Designing an antibody Fv against a transcription repressor from Hibiscus trionum

Target sequence: MMVAPRTAEEKGAESVAVVKKSEDPYEDFKRSMLEMIMEKHMFEARDLEQLLQSFLSLNSKQHHRTIVDAFTEIWEALFCD

Starting heavy and light variable domains: VH: QVQLVQSGAELKKPGSSVKVSCKASGYTFTDYDMNWVKQAPGQGLEWIGRIDPEDGETHYNQDFKDKATLTVDKSTNTAYMELSSLRSEDTAVYYCARSSVIKITDWGQGTLVTVSS VL: DIQMTQSPSTLSASVGDRVTITCKASENVKPFLSWYQQKPGKAPKLLIYGVPQKATGVPSRFSGSGSGTDFTLTISSLQPDDFATYYCGQIYFVPPTFGQGTKVEVK

Predicted starting complex, target first:
């Protein structure tokens, strides 16, 4: 079971979570990240770092590699220099 | 302004231990992980471990798990690294380094530990 | 473990030269890849993080680039203050790892 934040927050900050039952966790994490980026206009590196921290803090360690893989794909798409 | 101020140089004999301190200021101590990094003379950087100051959770490089012990004192905003059973190959400069989830943001000035028989 | 291989190990250059240092990582670490500068007797200093992001106060002549597993630090016009050792590194994946360093010295 995976959890997606509704707000991006720093370590220790209050958060709002959406709990999902997922058959494709990679695509669901990626979609959740993209939705939050677009909704909250999170296009700066600082925003994306906060986004990553939020997803890692809300999900158990077994999902962390999947979260990081999805995040890396998004990062590469946003900062293609 | 973020500052990480480390304790002074140490001259130690083989078999003894040393405790290096790193006093943090200019930020909320519990919001960032504290890392320790070894640099032997003329060599590169080798990560020892890190500690989350909020709850004391640690991660160690496997090569250092029987050598280094990391602690924090939240009341003084100070991180500590203790090295045990010192040997000549432990001679190095040791850095504390504050990190966010993706980068090291700040480094202490380094502490030279010399192990000499 | 994520291995980092820098090249060259040593580079001789003159003031005004364009300097290029490479770092090859064993996996895609772009959001987590940083470059550090270290002068003798001093602590490392962050230059580039999460390629291509620049740390605060870093001169415009420094830039990071790359994708996938291949990353480059470029100094567009070398200044006297830039003679130092440069390290790539990543700290998210345990264990954090660094490249072996590239010493940039006077030609």
């Amino acid at each position: 079971m995976m959890v997606a934040p509704r707000t991006a927050e720093e370590k220790g900050a209050e958060s709002v979570a959406v709990v999902k039952k997922s058959e494709d966790p990679y695509e669901d994490f990626k979609r959740s990240m993209l939705e939050m980026i677009m909704e909250k206009h999170m296009f700066e590196a600082r925003d994306l770092e906060q986004l990553l921290q939020s997803f890692l803090s809300l999900n158990s360690k077994q999902h962390h590699r999947t979260i990081v893989d999805a995040f890396t794909e998004i990062w590469e798409a946003l900062f293609c220099d | 302004q973020v500052q990480l101020v480390q304790s002074g140089a140490e001259l130690k004999k083989p078999g003894s231990s040393v405790k290096v301190s790193c006093k943090a200021s200019g930020y909320t101590f519990t919001d960032y992980d504290m890392n320790w990094v070894k640099q032997a003379p003329g060599q590169g950087l080798e990560w020892i471990g890190r500690i989350d100051p909020e709850d004391g959770e640690t991660h160690y490089n496997q090569d250092f798990k029987d050598k280094a012990t990391l602690t924090v004192d939240k009341s003084t905003n100070t991180a500590y690294m203790e090295l045990s059973s010192l040997r000549s190959e432990d001679t190095a400069v040791y850095y504390c380094a504050r990190s966010s989830v993706i980068k090291i943001t700040d480094w202490g000035q380094g502490t030279l530990v010399t192990v000499s028989s | 473990d994520i291995q980092m291989t820098q090249s060259p190990s040593t580079l001789s250059a003159s003031v005004g030269d364009r300097v290029t240092i490479t770092c090859k990582a064993s996996e895609n670490v772009k959001p987590f890849l940083s470059w550090y500068q270290q002068k003798p007797g001093k602590a490392p200093k962050l230059l580039i993080y999460g390629v291509p992001q620049k740390a605060t106060g870093v001169p415009s002549r420094f830039s990071g680039s790359g994708s996938g597993t291949d990353f480059t630090l470029t100094i567009s016009s070398l200044q006297p203050d830039d003679f130092a050792t440069y390290y790539c590194g990543q700290i998210y994946f345990v264990p954090p790892t660094f490249g072996q360093g590239t010493k940039v010295e006077v030609k």

The site is a mostly helical surface of the repressor. It combines hydrophobic residues, including Leu52, Val68, Phe71, Trp75 and Phe79, with charged ones such as Glu49, Lys61, Asp69 and Glu76. Binder residues carry the prefix H: (heavy) or L: (light) and are numbered sequentially along each chain, while unprefixed residues belong to the target. All structures and binding effects here are computed estimates that experiments would have to confirm. Each mutant is built on the current lead, initially the starting design, and compared with it.

1. Problem: Does combining H:E54K, H:I102L and L:P31I improve predicted binding, or is it a liability? Solution: It improves predicted binding, and this mutant becomes the current lead. In CDR-H3, H:Ile102 meets only Glu49, whereas leucine also reaches Phe71 and Trp75. In CDR-L1, L:Ile31 keeps proline's contacts with Thr72 and Trp75 but trades Phe71 for Glu76. Neither residue at H:54 engages the target steadily. The pose shifts: H:Asp52 and H:Asp55 pair with Lys61 and L:Tyr49 hydrogen-bonds to Glu49, while the links from H:Ser100 to Glu49, L:Glu27 to Arg65 and L:Asn28 to Glu76 disappear. Fuller coverage of the aromatic residues may help, but this mutant cannot apportion the credit.

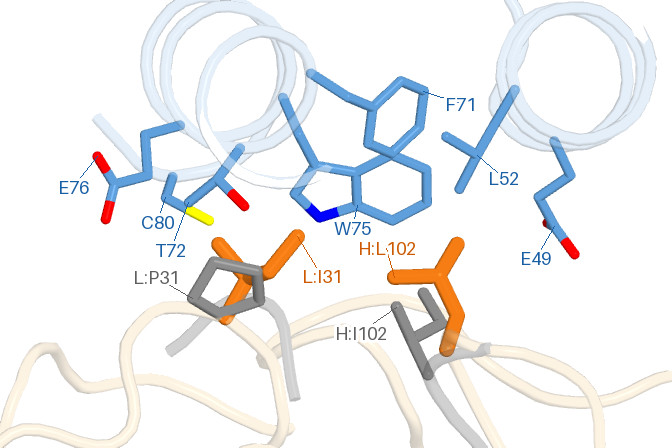
L:P31I and H:I102L near Glu49, Phe71, Thr72, Trp75 and Glu76, with the old binder laid onto the new pose, old side chains gray, new ones orange and target residues blue. In every panel, a dashed line is a polar contact in that particular model; some don't hold up in repeat predictions, and the text doesn't count them.

2. Problem: How does L:P52D alter the way the binder is predicted to recognise the target? Solution: Predicted recognition worsens, so the current lead stays. In CDR-L2, aspartate lies against Phe79 and Cys80 just as proline does, but a charge probably suits these nonpolar neighbours poorly. The pose also shifts, separating H:Asp52 and H:Asp55 from Lys61 and H:Leu102 from Phe71. New links, including a salt bridge from L:Lys30 to Asp69, apparently do not compensate.

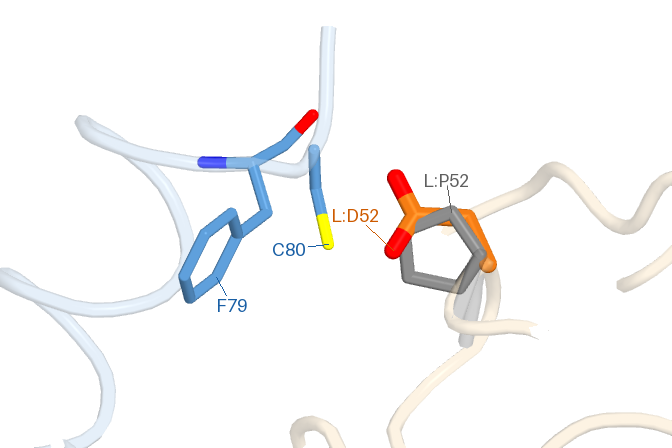
L:P52D beside Phe79 and Cys80, with the old binder laid onto the new pose.

3. Problem: How does the mutant with L:Y49I and L:Y92G compare with the current lead in predicted affinity? Solution: It falls far short and is dropped. In the lead, framework residue L:Tyr49 hydrogen-bonds to Glu49 and rests against Trp75, while L:Tyr92 in CDR-L3 only grazes Arg65 and Asp69. The mutant cannot be placed reliably on the target. Isoleucine lacks tyrosine's ring and hydroxyl, which makes L:Y49I a suspect, but the glycine may also matter.

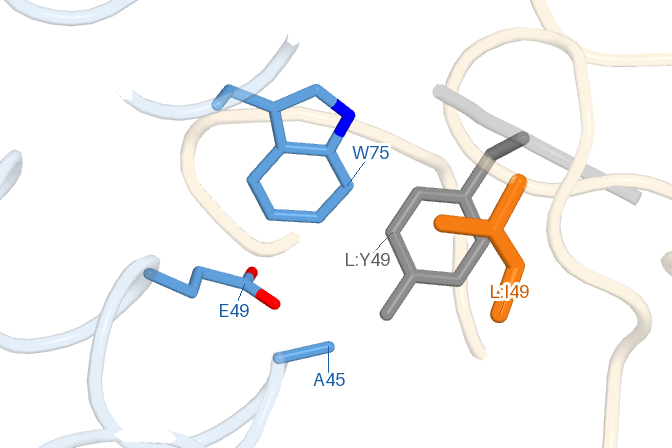
L:Y49I with Ala45, Glu49 and Trp75.

4. Problem: Is the Fv a worse binder after L:G50V than the current lead? Solution: Yes, it is predicted to bind worse, and glycine stays. L:Gly50 in CDR-L2 makes a backbone hydrogen bond to Trp75, which valine replaces with a packing contact. The pose shifts, H:Leu102 and L:Tyr49 lose Trp75, and L:Pro52 loses Phe79, although new contacts form with Leu52 and Thr72. The likely lesson is that having no side chain here lets the tryptophan nestle close.

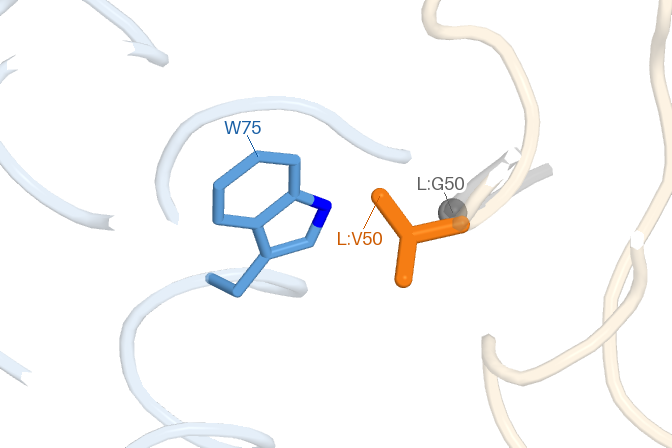
L:G50V next to Trp75, with the old binder laid onto the new pose.

5. Problem: Does L:Y49H make the binder less effective at binding the target? Solution: Yes, it is predicted to be less effective and is not kept. Histidine only brushes Glu49, losing tyrosine's hydrogen bond and its contact with Trp75. H:Leu102 also exchanges Trp75 for Leu52. Although histidine is aromatic and polar, it seems too short to do tyrosine's job.

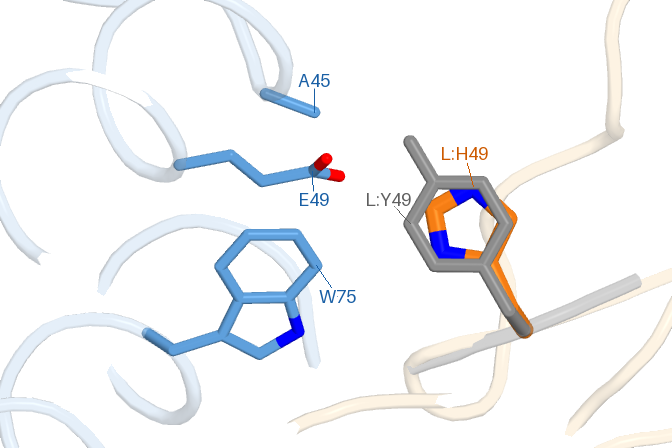
L:Y49H with Ala45, Glu49 and Trp75.

6. Problem: Do H:D55F, H:L102V and L:I31V together leave the target bound more firmly than the current lead does? Solution: No, far less firmly in the prediction, so the lead stands. No dependable pose emerges. Phenylalanine in CDR-H2 cannot reproduce the salt bridge from H:Asp55 to Lys61, and the valines shorten side chains that meet Trp75. Any of these substitutions could contribute.

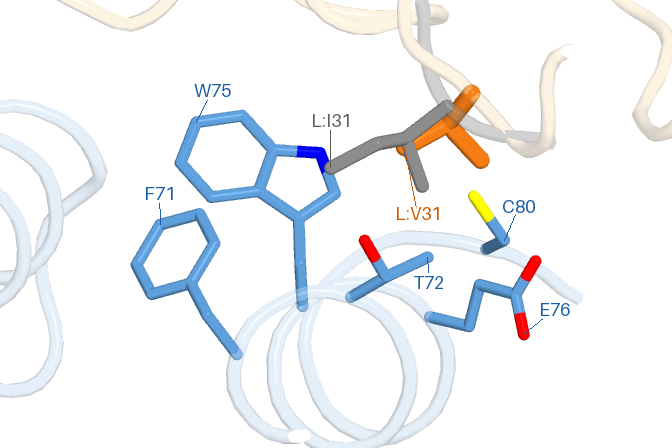
L:I31V with Phe71, Thr72, Trp75, Glu76 and Cys80.

7. Problem: Is L:K30R an improvement or a liability? Solution: It is a predicted improvement, and the mutant becomes the current lead. L:Lys30 in CDR-L1 makes only glancing contact with Thr72 and Glu76. Arginine settles against Thr72 and forms a salt bridge with Glu76. The charge is the same, so its longer reach and broad guanidinium group probably explain the gain.

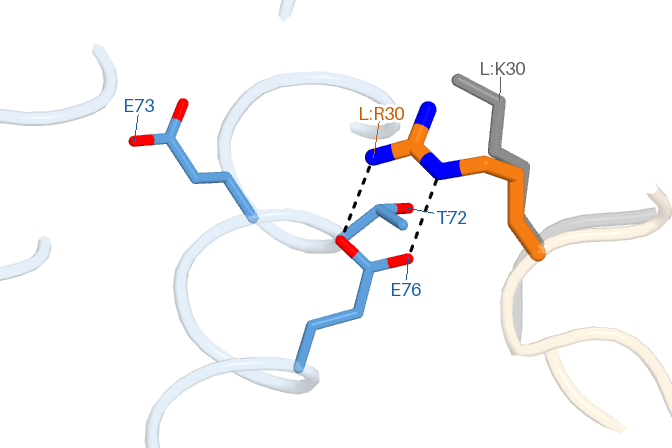
L:K30R near Thr72, Glu73 and Glu76.

8. Problem: How does H:G56D affect recognition of the target? Solution: Predicted recognition is essentially unchanged, and the current lead is retained. Neither glycine nor aspartate at this CDR-H2 position touches the target consistently. Its acidic neighbours pair with Lys61, but the added charge finds no partner.

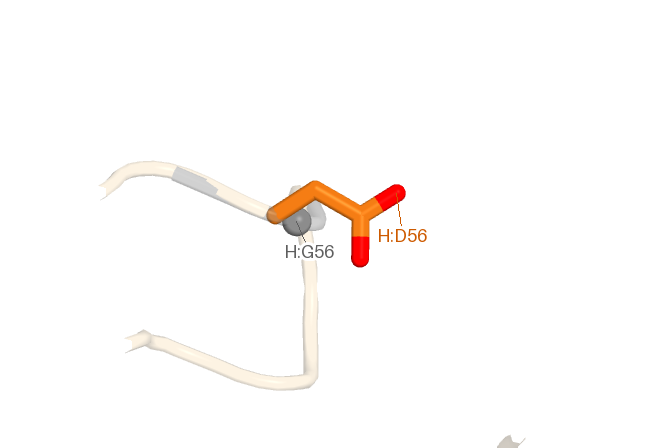
H:G56D, with no target residue close enough to be drawn.

9. Problem: How does the H:L102V mutant compare with the current lead in affinity for the target? Solution: Its predicted affinity falls far short, so leucine stays. Valine keeps the contact with Glu49 but loses Phe71 and Trp75, while L:Gln53 picks up Phe79. This lone substitution suggests that leucine's reach into the aromatic patch is central to the interface. It may also explain much of the result for mutant 6.

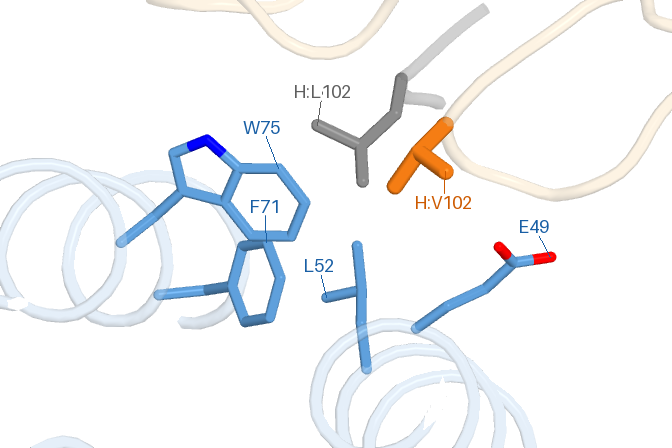
H:L102V with Glu49, Leu52, Phe71 and Trp75.

10. Problem: Is the binder worse after H:Y32F, H:L102I and L:I31A than the current lead? Solution: Yes, it is modelled to bind worse and is set aside. Position H:32 in CDR-H1 has no lasting contact either way. H:Ile102 retains Glu49 and Trp75 but misses Phe71, and L:Ala31 only skims Trp75, Glu76 and Cys80. L:Phe32 loses Val68 and L:Pro52 loses Phe79. Thinner hydrophobic packing plausibly outweighs the gains, which include a backbone hydrogen bond from H:Asp31 to Gln53.

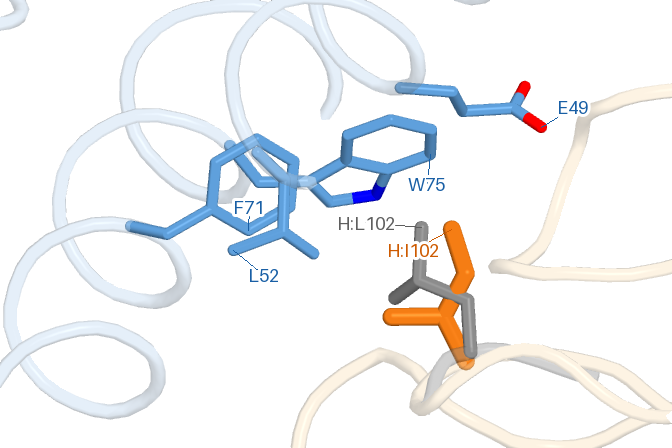
H:L102I with Glu49, Leu52, Phe71 and Trp75.

11. Problem: Do H:V101Y and L:Y49G make the binder less effective? Solution: Yes, it is computed to be less effective, and neither substitution is kept. H:Tyr101 in CDR-H3 keeps valine's contact with Val68 and adds Leu56. L:Gly49 hardly meets Glu49 and gives up tyrosine's hydrogen bond and contact with Trp75. The backbone bond to Trp75 passes from L:Gly50 to L:Val51. Losing L:Tyr49 is the likelier cost, given mutant 5, and the value of H:V101Y alone remains unknown.

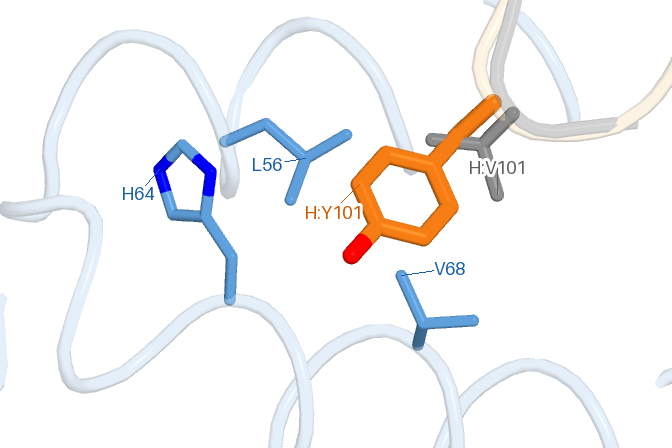
H:V101Y near Leu56, His64 and Val68.

12. Problem: With H:D55W, H:K103Y and L:I31N, is the target held more firmly than by the current lead? Solution: No, it is predicted to be held far less firmly, and the mutant is discarded. Its position on the target is uncertain. The aromatic replacements remove the charges that pair H:Asp55 with Lys61 and H:Lys103 with Glu49, while asparagine puts a polar group where L:Ile31 meets Trp75. Their separate effects cannot be resolved.

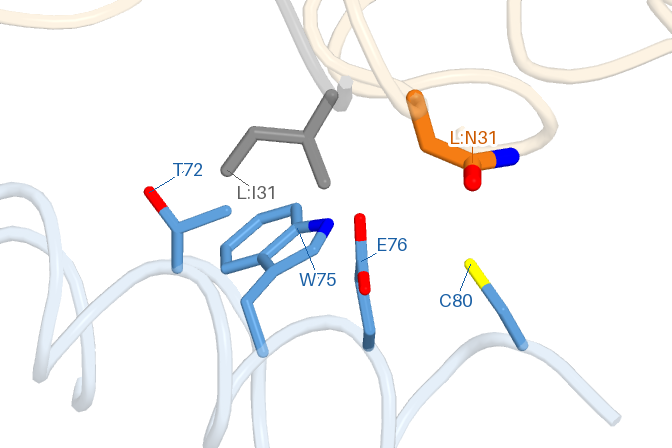
L:I31N with Thr72, Trp75, Glu76 and Cys80.

13. Problem: Does the combination of H:D55G, L:F32S and L:Y49L improve binding, or is it a liability? Solution: It is a large predicted liability, so the current lead remains. The binder adopts a different pose in which none of the new residues holds a steady contact. Gone are the H:Asp55 bridge to Lys61, the L:Phe32 contact with Val68 and the L:Tyr49 interactions with Glu49 and Trp75. Removing these anchors together probably leaves too little to fix the original orientation.

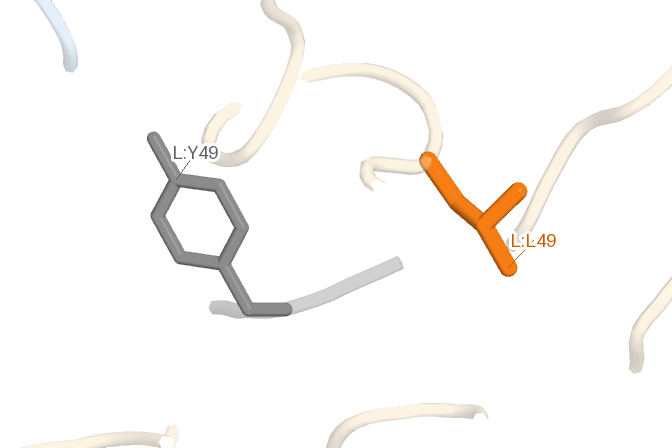
L:Y49L, with the old binder laid onto the new pose and no target residue close enough to be drawn.

14. Problem: How do H:L102V and L:I31P alter recognition of the target? Solution: Predicted recognition worsens, and the lead is unchanged. Valine again loses Phe71 and Trp75, while L:Pro31 meets Phe71, Thr72 and Trp75 but leaves Glu76. The pose shifts, restoring the starting design's polar links from H:Ser100, L:Glu27 and L:Asn28, but separating H:Asp52 and H:Asp55 from Lys61 and H:Val101 from Val68. The decline is milder than with H:L102V alone, perhaps because proline covers Phe71 in this arrangement.

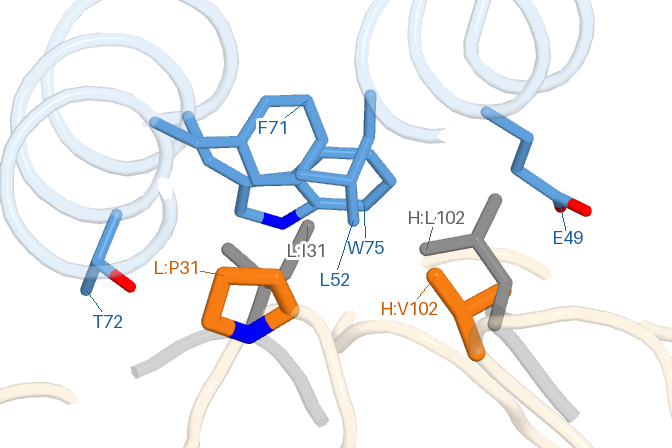
L:I31P and H:L102V near Glu49, Phe71, Thr72 and Trp75, with the old binder laid onto the new pose.

15. Problem: How does the mutant with H:D52S and L:Y92R compare with the current lead in affinity? Solution: It is predicted to outperform the lead and takes its place. Serine gives up the salt bridge from H:Asp52 to Lys61, and L:Arg92 makes no steady contact where tyrosine grazes Asp69. The contacts do not explain the gain. Longer-range attraction between arginine and nearby acidic target residues is one possibility.

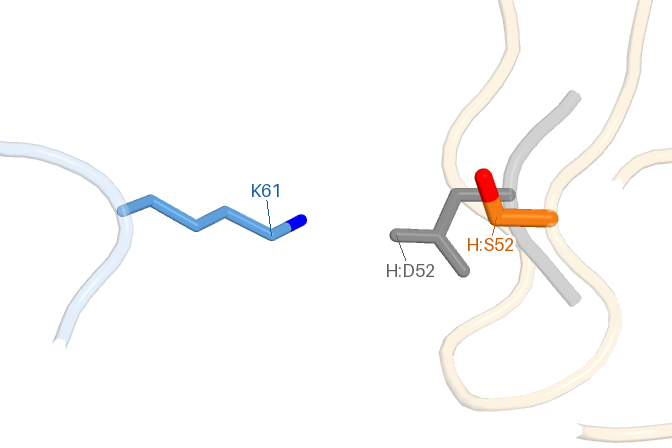
H:D52S near Lys61.

16. Problem: Is the binder worse after H:S52D than the current lead? Solution: No, it is predicted to bind about the same, and serine stays. Aspartate restores the salt bridge to Lys61, and L:Ile31 gains Phe71. The bridge seems dispensable, perhaps because H:Asp55 and H:Glu57 already engage that lysine. Since this reversal keeps L:Arg92, it points to L:Y92R as the source of the previous gain.

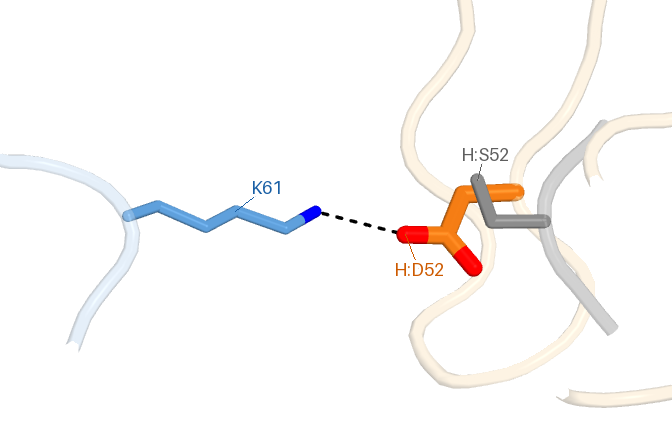
H:S52D near Lys61.

The best design overall is mutant 15, which is predicted to bind far better than the starting design and has a confidently modelled interface. It carries H:D52S, H:E54K, H:I102L, L:K30R, L:P31I and L:Y92R.

Final sequences: VH: QVQLVQSGAELKKPGSSVKVSCKASGYTFTDYDMNWVKQAPGQGLEWIGRISPKDGETHYNQDFKDKATLTVDKSTNTAYMELSSLRSEDTAVYYCARSSVLKITDWGQGTLVTVSS VL: DIQMTQSPSTLSASVGDRVTITCKASENVRIFLSWYQQKPGKAPKLLIYGVPQKATGVPSRFSGSGSGTDFTLTISSLQPDDFATYYCGQIRFVPPTFGQGTKVEVK

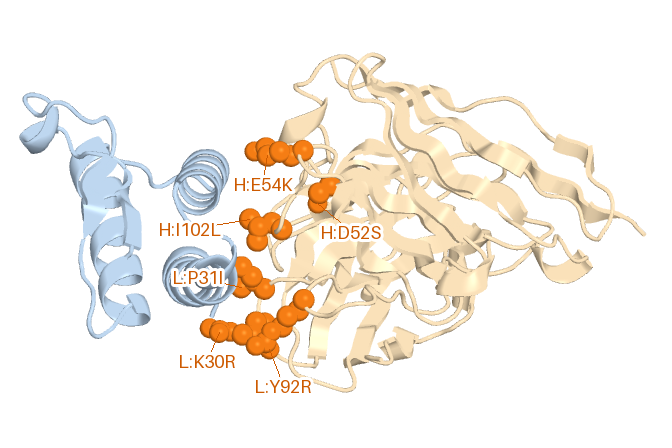
The whole final complex, with the target pale blue, the binder pale orange and side chains that differ from the start shown as orange spheres.

For this target, the predictions favor close packing around Trp75. That means leucine at H:102 to reach Phe71 as well, tyrosine at L:49 to hydrogen-bond with Glu49, and glycine at L:50 to leave room for a backbone bond. Nonpolar side chains complete the patch: L:Ile31 against Thr72 and Trp75, L:Pro52 against Phe79 and Cys80, and H:Val101 and L:Phe32 against Val68. Of these, only L:Pro52 is tested on its own.

Around that patch, the favored design matches charges, with L:Arg30 facing Glu76, H:Lys103 facing Glu49, and H:Asp55 and H:Glu57 facing Lys61. Arginine also appears useful at L:92, while further acids at H:52 or H:56 bring no clear benefit. The predictions argue against shortening H:Leu102, replacing L:Tyr49, adding bulk at L:50, placing an acid at L:52, or removing several anchors at once.